# Nanobody mutations against a thyroglobulin type-1 domain-containing protein

The target is a thyroglobulin type-1 domain-containing protein from Euteleostomi.

Target sequence (possibly a single domain of the protein): MCPSVTRRAGTGPCSRPRTMCERWQQSLLEHYGGSPRSDQYVPQCDVEGNFTPLQCHGDSGYCWCVDESGREIQGTRSEPGSTPPCKS

Starting nanobody (numbered sequentially, not by an antibody scheme): QVQLVESGGGLVRTGGSLRLSCAASGSDFHPAIWKWYRQAPGLQREWIATIIAGNPPEYASSVEGRFTGSRENEETVYLYLNNLEPEDTAVYYCEVYVVSEGESYWGQGTQVTVSS

Folding the sequences together gives this model.
Amino acid sequence: MCPSVTRRAGTGPCSRPRTMCERWQQSLLEHYGGSPRSDQYVPQCDVEGNFTPLQCHGDSGYCWCVDESGREIQGTRSEPGSTPPCKS
Amino acid sequence: QVQLVESGGGLVRTGGSLRLSCAASGSDFHPAIWKWYRQAPGLQREWIATIIAGNPPEYASSVEGRFTGSRENEETVYLYLNNLEPEDTAVYYCEVYVVSEGESYWGQGTQVTVSS
């Protein structure tokens, strides 16, 4: 029996199915050859595979809030050095 | 059933411009990876642009600076073709990779013909 606290995404016998955030992340990493540039957005997922409420472009520093499906919440995009107040 | 329809092709003179559209239906296209390809007679299909929400568009070197890809919404992307040359004559195809399904879908293409 697999311990629930150690379940991780993957293909092993104690793995869980990849979430939408993880599948999107994997698809973009494959597209970028495993080495996205700092100006290329790759969705950020927490350890459970959910979208983190705050999403950012790497070095460009633009950040925005997302809903649980990863869609940008209108009006939340901010400039570098400023982060929007994202709700849980 | 996923459907993908390209439109906006036509006959234009050298130096002309066109806007191609790719419209999708029948699935949840958030998120998706959109690509434009073209195939000239007797040649292999050539990748020309990739459009991903939240990222700058990417282009093949043969079209960079002349073509601009954009995403209108979750179901529609455009490809703006500027400063067209006779070698741009081809059937232009759109592909959408639907991340939720792990599947790609293709349209039937739209013909672009550039006369000298």

All structures here are modeled rather than measured, so every effect on binding is a prediction.

## Trial 1: V99R

With V99R in CDR3, predicted affinity falls sharply. The binder's Val99 rests against Arg23 and Trp24 on a target helix, whereas the mutant cannot be placed reliably on the target. A long, positive side chain may be hard to accommodate beside the like-charged Arg23. The starting design is retained.

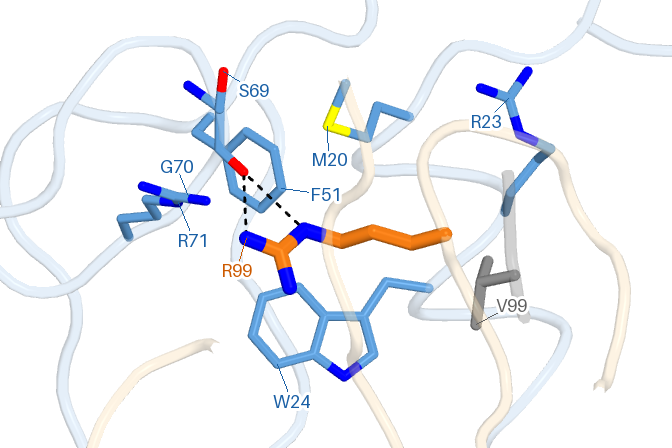
V99R near target Met20, Arg23 and Trp24, with the old side chain in gray, the new one in orange and target residues in blue. Only one of the repeated predictions is pictured each time, with dashes for its possible hydrogen bonds; only those that persist from model to model count as bonds in the text.

## Trial 2: I52N

The CDR2 mutation I52N gives a poorer predicted binder and is dropped. Binder Ile52 lies against Leu28 and His31, farther along the same target helix, while asparagine only grazes the target's Tyr32. A new hydrogen bond from binder Glu58 to target Gln40 does not compensate, which suggests that this site prefers a nonpolar side chain.

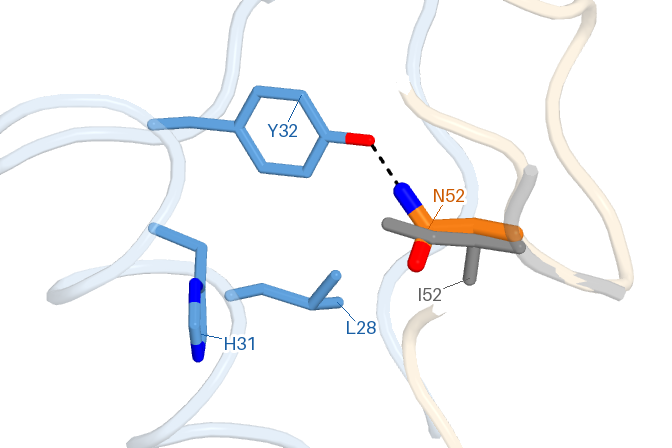
I52N with target Leu28, His31 and Tyr32.

## Trial 3: E58G

E58G, also in CDR2, causes a large fall in predicted affinity. Binder Glu58 hydrogen-bonds to target His31, and glycine has no side chain to do so. Binder Ile33 also loses its contact with target Leu28, so the glutamate may help seat neighboring parts of the binder against the helix. Glu58 stays.

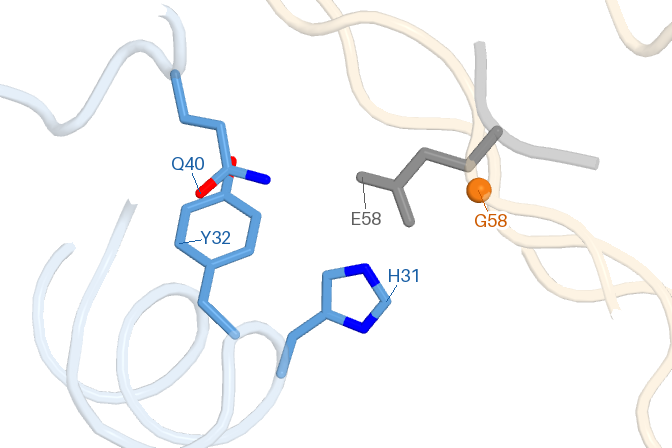
E58G with target His31, Tyr32 and Gln40.

## Trial 4: D28S

Predicted affinity is essentially unchanged by D28S in CDR1. The binder's Asp28 forms a salt bridge with Arg71 in a target loop, which serine only brushes. The bridge appears dispensable, perhaps because binder Glu74 also pairs with Arg71 in the starting design. That design remains the best so far.

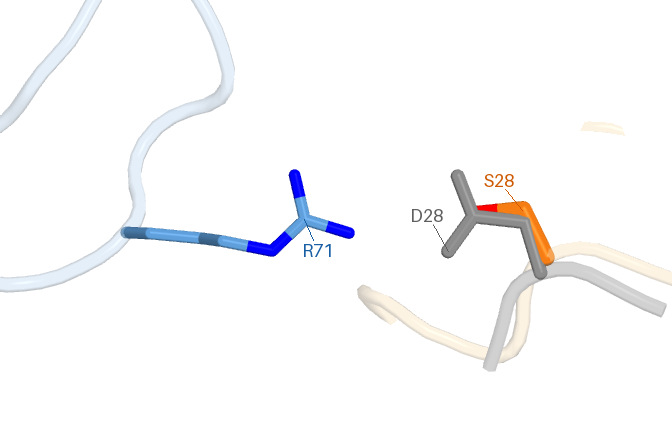
D28S with target Arg71.

## Trial 5: H30F

H30F in CDR1 makes a better predicted binder. Binder His30 sits against target Trp24 and Arg71 and hydrogen-bonds to the backbone of Ser69. Phenylalanine gives up that bond but keeps the other contacts and adds target Gly70, while binder Glu74 settles against Arg71. A less polar ring probably suits this space between helix and loop. Phe30 is carried forward.

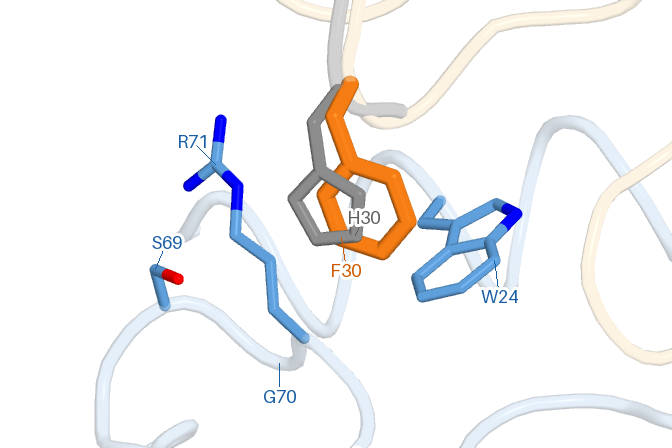
H30F with target Trp24, Ser69, Gly70 and Arg71.

## Trial 6: D28G, Y97I, E101L and G102K

Combining D28G in CDR1 with Y97I, E101L and G102K in CDR3 yields a much poorer predicted binder than the best design so far. Binder Asp28 loses its salt bridge to target Arg71, and the three CDR3 positions lose marginal contacts with target Ser27 and Arg23.

The backbone hydrogen bonds from binder Gly54 to target His57 and from binder Val99 to target Arg23 also disappear, although binder Glu58 gains a bond to target Gln40. The loops may have shifted, but this trial cannot assign the loss to any one mutation. None is kept.

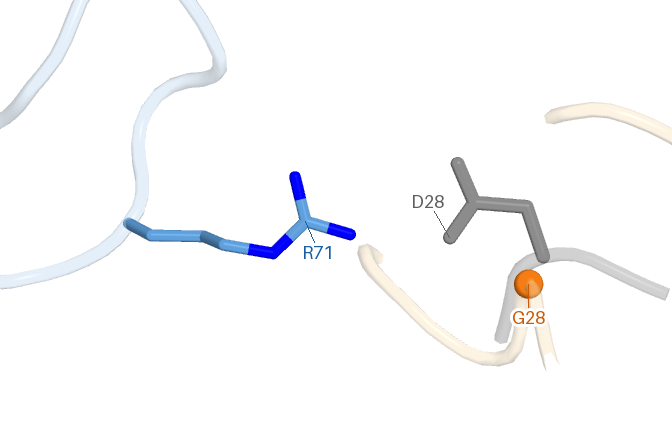
D28G with target Arg71.

## Trial 7: D28G

When D28G is made alone, predicted affinity falls, though less than with the whole set in trial 6. The salt bridge to target Arg71 is again lost, as is the backbone bond from binder Gly54 to target His57. Serine was tolerated here before Phe30 was introduced, so the missing charge is an incomplete explanation, and glycine may make CDR1 too flexible. Asp28 is retained.

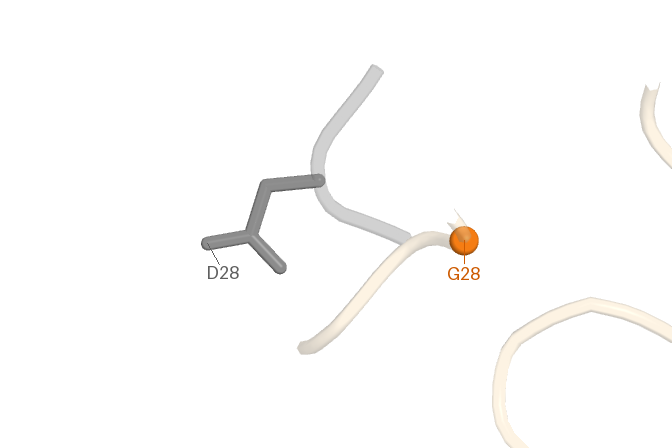
D28G, with the old binder laid onto the new pose and no target residue close enough to be drawn.

## Trial 8: D28M, F30K, P31M and N55I

Predicted affinity falls steeply with D28M, F30K and P31M in CDR1 plus N55I in CDR2. Beforehand, binder Asp28 pairs with target Arg71, Phe30 contacts target Trp24, Gly70 and Arg71, and Pro31 meets target Met20 and Trp24. Binder Asn55 lies against target Gln40 and Tyr41, hydrogen-bonding to Tyr32 and the Tyr41 backbone.

The mutant has no dependable binding pose, so its contacts cannot be compared. Placing lysine near Arg71 and removing the polar group at binder position 55 are both plausible liabilities. The set is discarded.

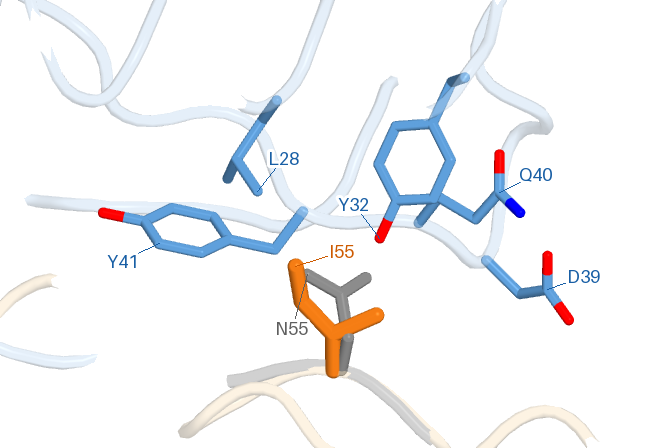
N55I, with the variant laid onto the earlier design's pose, near target Tyr32, Gln40 and Tyr41.

## Trial 9: G54Y

With G54Y in CDR2, predicted affinity rises. Binder Gly54 offers only a backbone hydrogen bond to His57 on a target strand. Tyrosine preserves that bond, nestles against target Trp24, Tyr41, Trp64 and Glu72, and hydrogen-bonds to the Glu72 backbone. The ring seems to fill an aromatic-lined space that glycine leaves empty. This variant becomes the best design so far.

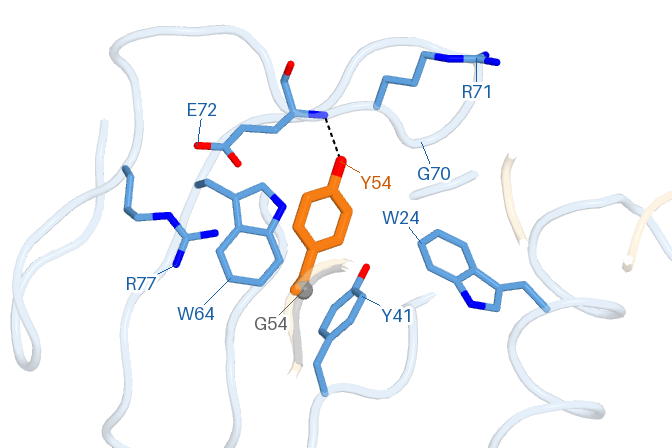
G54Y with target Trp24, Tyr41, Trp64 and Glu72.

## Trial 10: I52P, A53L, S100D and E101D

I52P and A53L in CDR2, together with S100D and E101D in CDR3, produce a far poorer predicted binder. Proline at binder position 52 gives up target Leu28 and His31 and only skims Tyr32. Binder Leu53 contacts target Trp24 more fully than alanine did. Binder Asp100 trades a backbone hydrogen bond to target Arg23 for a salt bridge and also meets Met20, while position 101 stays out of contact.

Target His31 exchanges binder Thr50 and Glu58 for Ile33 and Lys35, and target His57 bonds to binder Asn55 instead of the Tyr54 backbone. The rearrangement suggests that proline distorts CDR2, although its effect is not isolated. The set is dropped despite its new contacts.

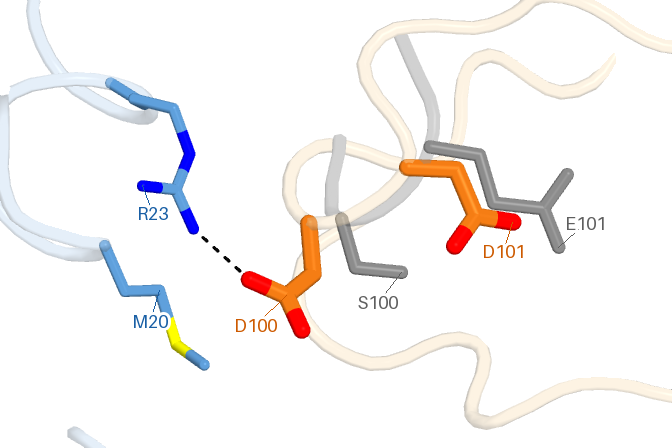
S100D and E101D with target Met20 and Arg23.

## Trial 11: S100Q

The CDR3 mutation S100Q leaves predicted affinity about level. Like serine, glutamine at binder position 100 bonds to target Arg23 through its backbone, and its longer side chain also reaches target Met20. That extra contact appears to be worth little, and Ser100 stays.

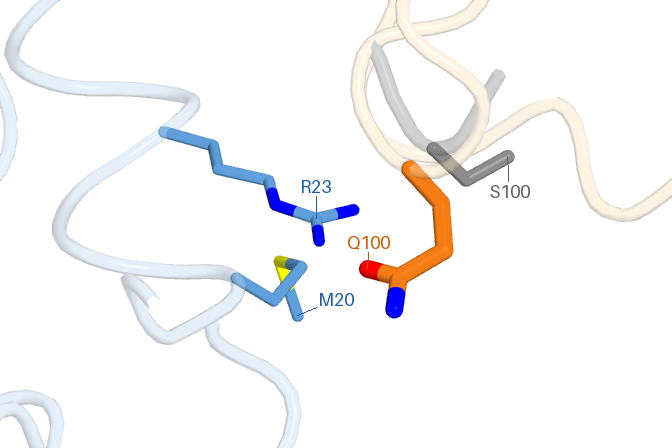
S100Q with target Met20 and Arg23.

## Trial 12: F30W

F30W in CDR1 is neither a better nor a poorer predicted binder. Tryptophan covers target Trp24, Gly70 and Arg71 as phenylalanine does and restores a hydrogen bond to the Ser69 backbone, while binder Ser100 loses its backbone bond to target Arg23. Either large ring seems to fit. Phe30 is retained.

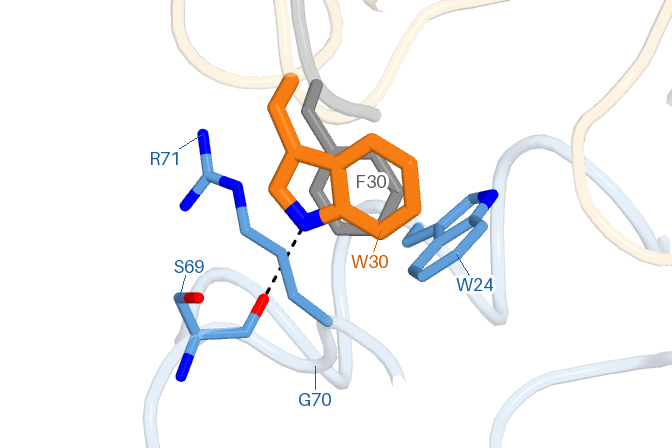
F30W with target Trp24, Ser69, Gly70 and Arg71.

## Trial 13: Y97A

Predicted affinity holds steady with Y97A in CDR3. Binder Tyr97 is only lightly in touch with target Ser27, and alanine makes no lasting contact. The ring therefore seems to contribute little in this design, but removing it brings no advantage and the mutation is not adopted.

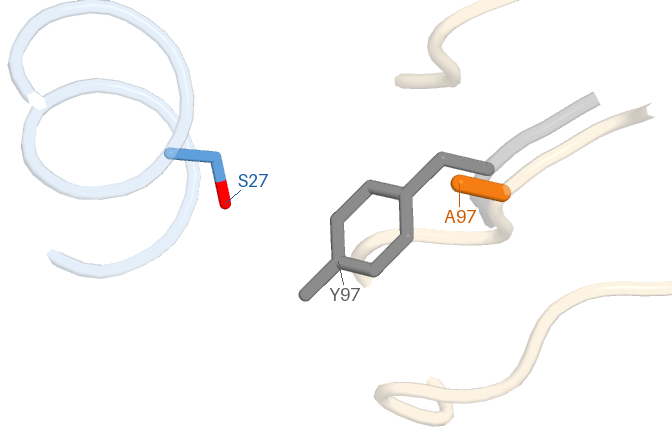
Y97A with target Ser27.

## Trial 14: P56R

P56R in CDR2 has no appreciable effect on predicted affinity. Binder Pro56 just reaches target His57, and arginine finds no stable partner. The position probably lies at the rim of the interface, where a long, charged side chain can remain in solvent. Pro56 stays.

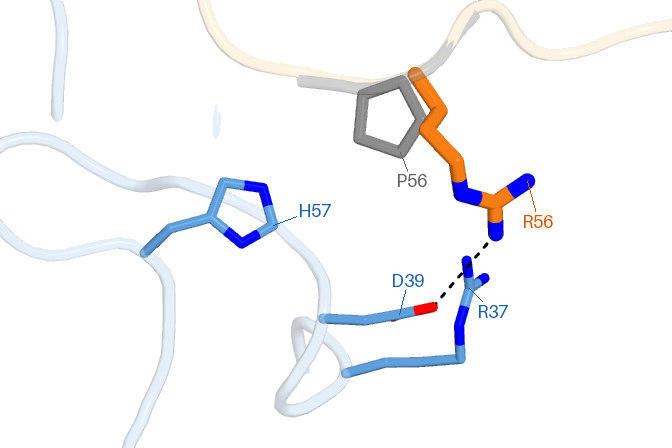
P56R with target Arg37, Asp39 and His57.

## Trial 15: P31G, I33L, T50L and N55D

Predicted affinity rises when P31G and I33L in CDR1 are combined with T50L and N55D in CDR2. Binder Gly31 gives up proline's contact with target Met20 and only grazes Trp24, while neighboring Phe30 now reaches Met20. Binder Leu33 keeps the contacts with target Ser27 and Leu28, and Leu50 keeps target His31. Binder Asp55 still bonds to the target's Tyr41 backbone, but trades the hydrogen bond with Tyr32 for one with His57 and rests against Gln40 in place of Tyr41.

Elsewhere, binder Trp47 meets target His31 and binder Glu58 bonds to target Gln40, while binder Ile52 and Tyr54 release target His31 and Glu72, respectively. More nonpolar cover for His31 and the altered hydrogen bonding may both help, but no mutation can be credited alone. All four are carried forward.

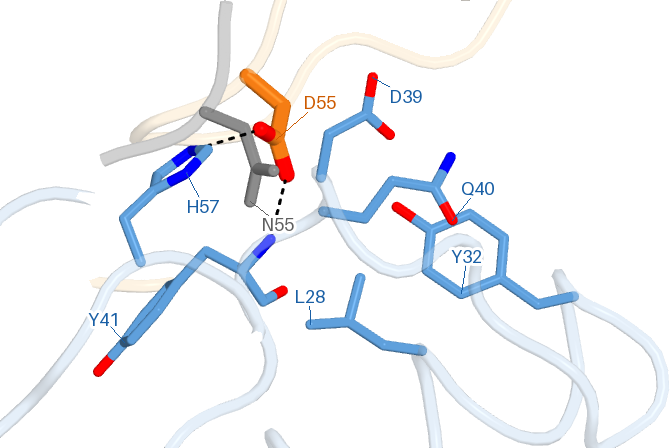
N55D with target Tyr32, Gln40, Tyr41 and His57.

## Trial 16: L50F

L50F in CDR2 gives a predicted binder on a par with the best design so far. Binder Leu50 lies against target His31, and phenylalanine extends this contact to Leu28. The site apparently has room for a larger nonpolar group without rewarding it, so Leu50 is retained.

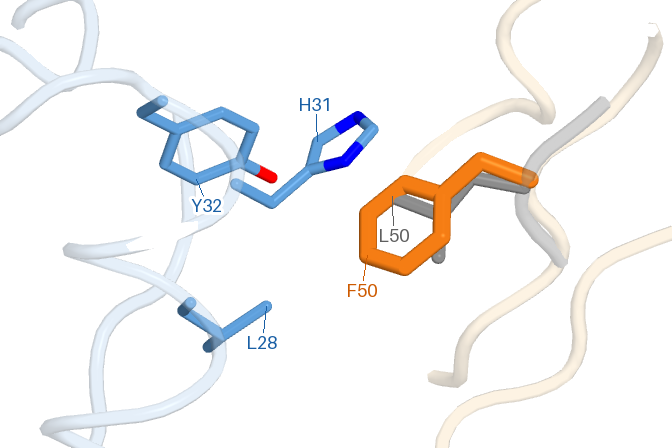
L50F with target Leu28, His31 and Tyr32.

## Trial 17: G31P, L50T, D55N and S100Q

The reversions G31P, L50T and D55N, made together with S100Q, cause predicted affinity to fall markedly. Binder Pro31 regains target Met20 and Trp24, Thr50 still meets target His31, and Asn55 bonds to target Tyr32 in place of His57. Binder Gln100 adds a contact with target Met20.

Binder Phe30 loses target Met20, and binder Leu33 loses target Ser27. Target His31 exchanges binder Trp47 for Leu33 and Ile52, and binder Tyr54 recovers its bond to the target's Glu72 backbone. These contacts do not readily explain so large a fall. Since S100Q was neutral in trial 11, the reversions as a group are the likelier cause. None of the four mutations is kept.

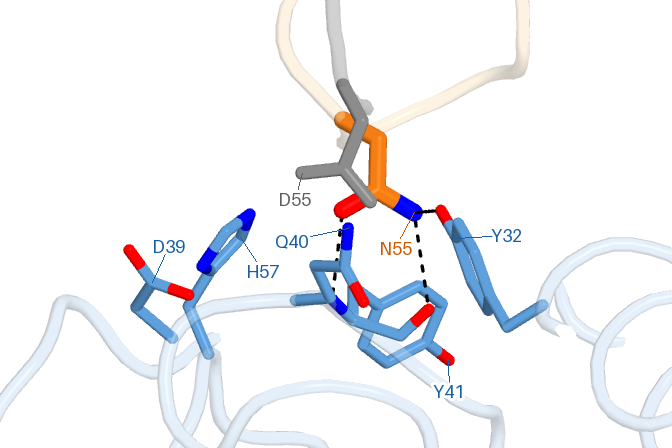
D55N with target Tyr32, Gln40, Tyr41 and His57.

## The resulting design

The best design overall comes from trial 15 and carries H30F, P31G, I33L, T50L, G54Y and N55D. It is a much better predicted binder than the starting nanobody, and its interface is modeled with confidence.

Final sequence: QVQLVESGGGLVRTGGSLRLSCAASGSDFFGALWKWYRQAPGLQREWIALIIAYDPPEYASSVEGRFTGSRENEETVYLYLNNLEPEDTAVYYCEVYVVSEGESYWGQGTQVTVSS

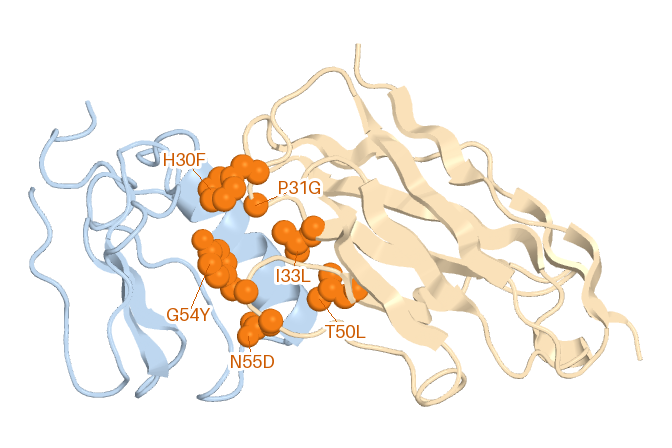
The whole final complex, with the target in pale blue, the binder in pale orange and side chains that differ from the start as orange spheres.

## What the predictions favor against this target

The predictions favor aromatic side chains around target Trp24. Phenylalanine or tryptophan suits binder position 30, between the helix and the Arg71 loop, and tyrosine at 54 fills the space bordered by target Trp24, Tyr41 and Trp64. Nonpolar binder residues cover the rest of the helix: Val99 near target Met20 and Trp24, Leu33 and Ile52 at target Leu28, and Trp47 with leucine or phenylalanine at 50 against target His31.

The main polar anchor appears to be binder Glu58, which bonds to target His31 and Gln40. Binder Asp55 bonds to target His57 and the Tyr41 backbone, but it is supported only as part of a set with Gly31, Leu33 and Leu50. The single substitutions tried at binder positions 56, 97 and 100 make little difference, and position 28 accepts serine despite losing its salt bridge.

The predictions argue against arginine at binder position 99, beside target Arg23, against asparagine in place of Ile52, and against glycine at 58 or 28. Added contacts do not by themselves raise predicted affinity, and the clearest gains from single mutations come from placing a ring against the target's aromatic surface.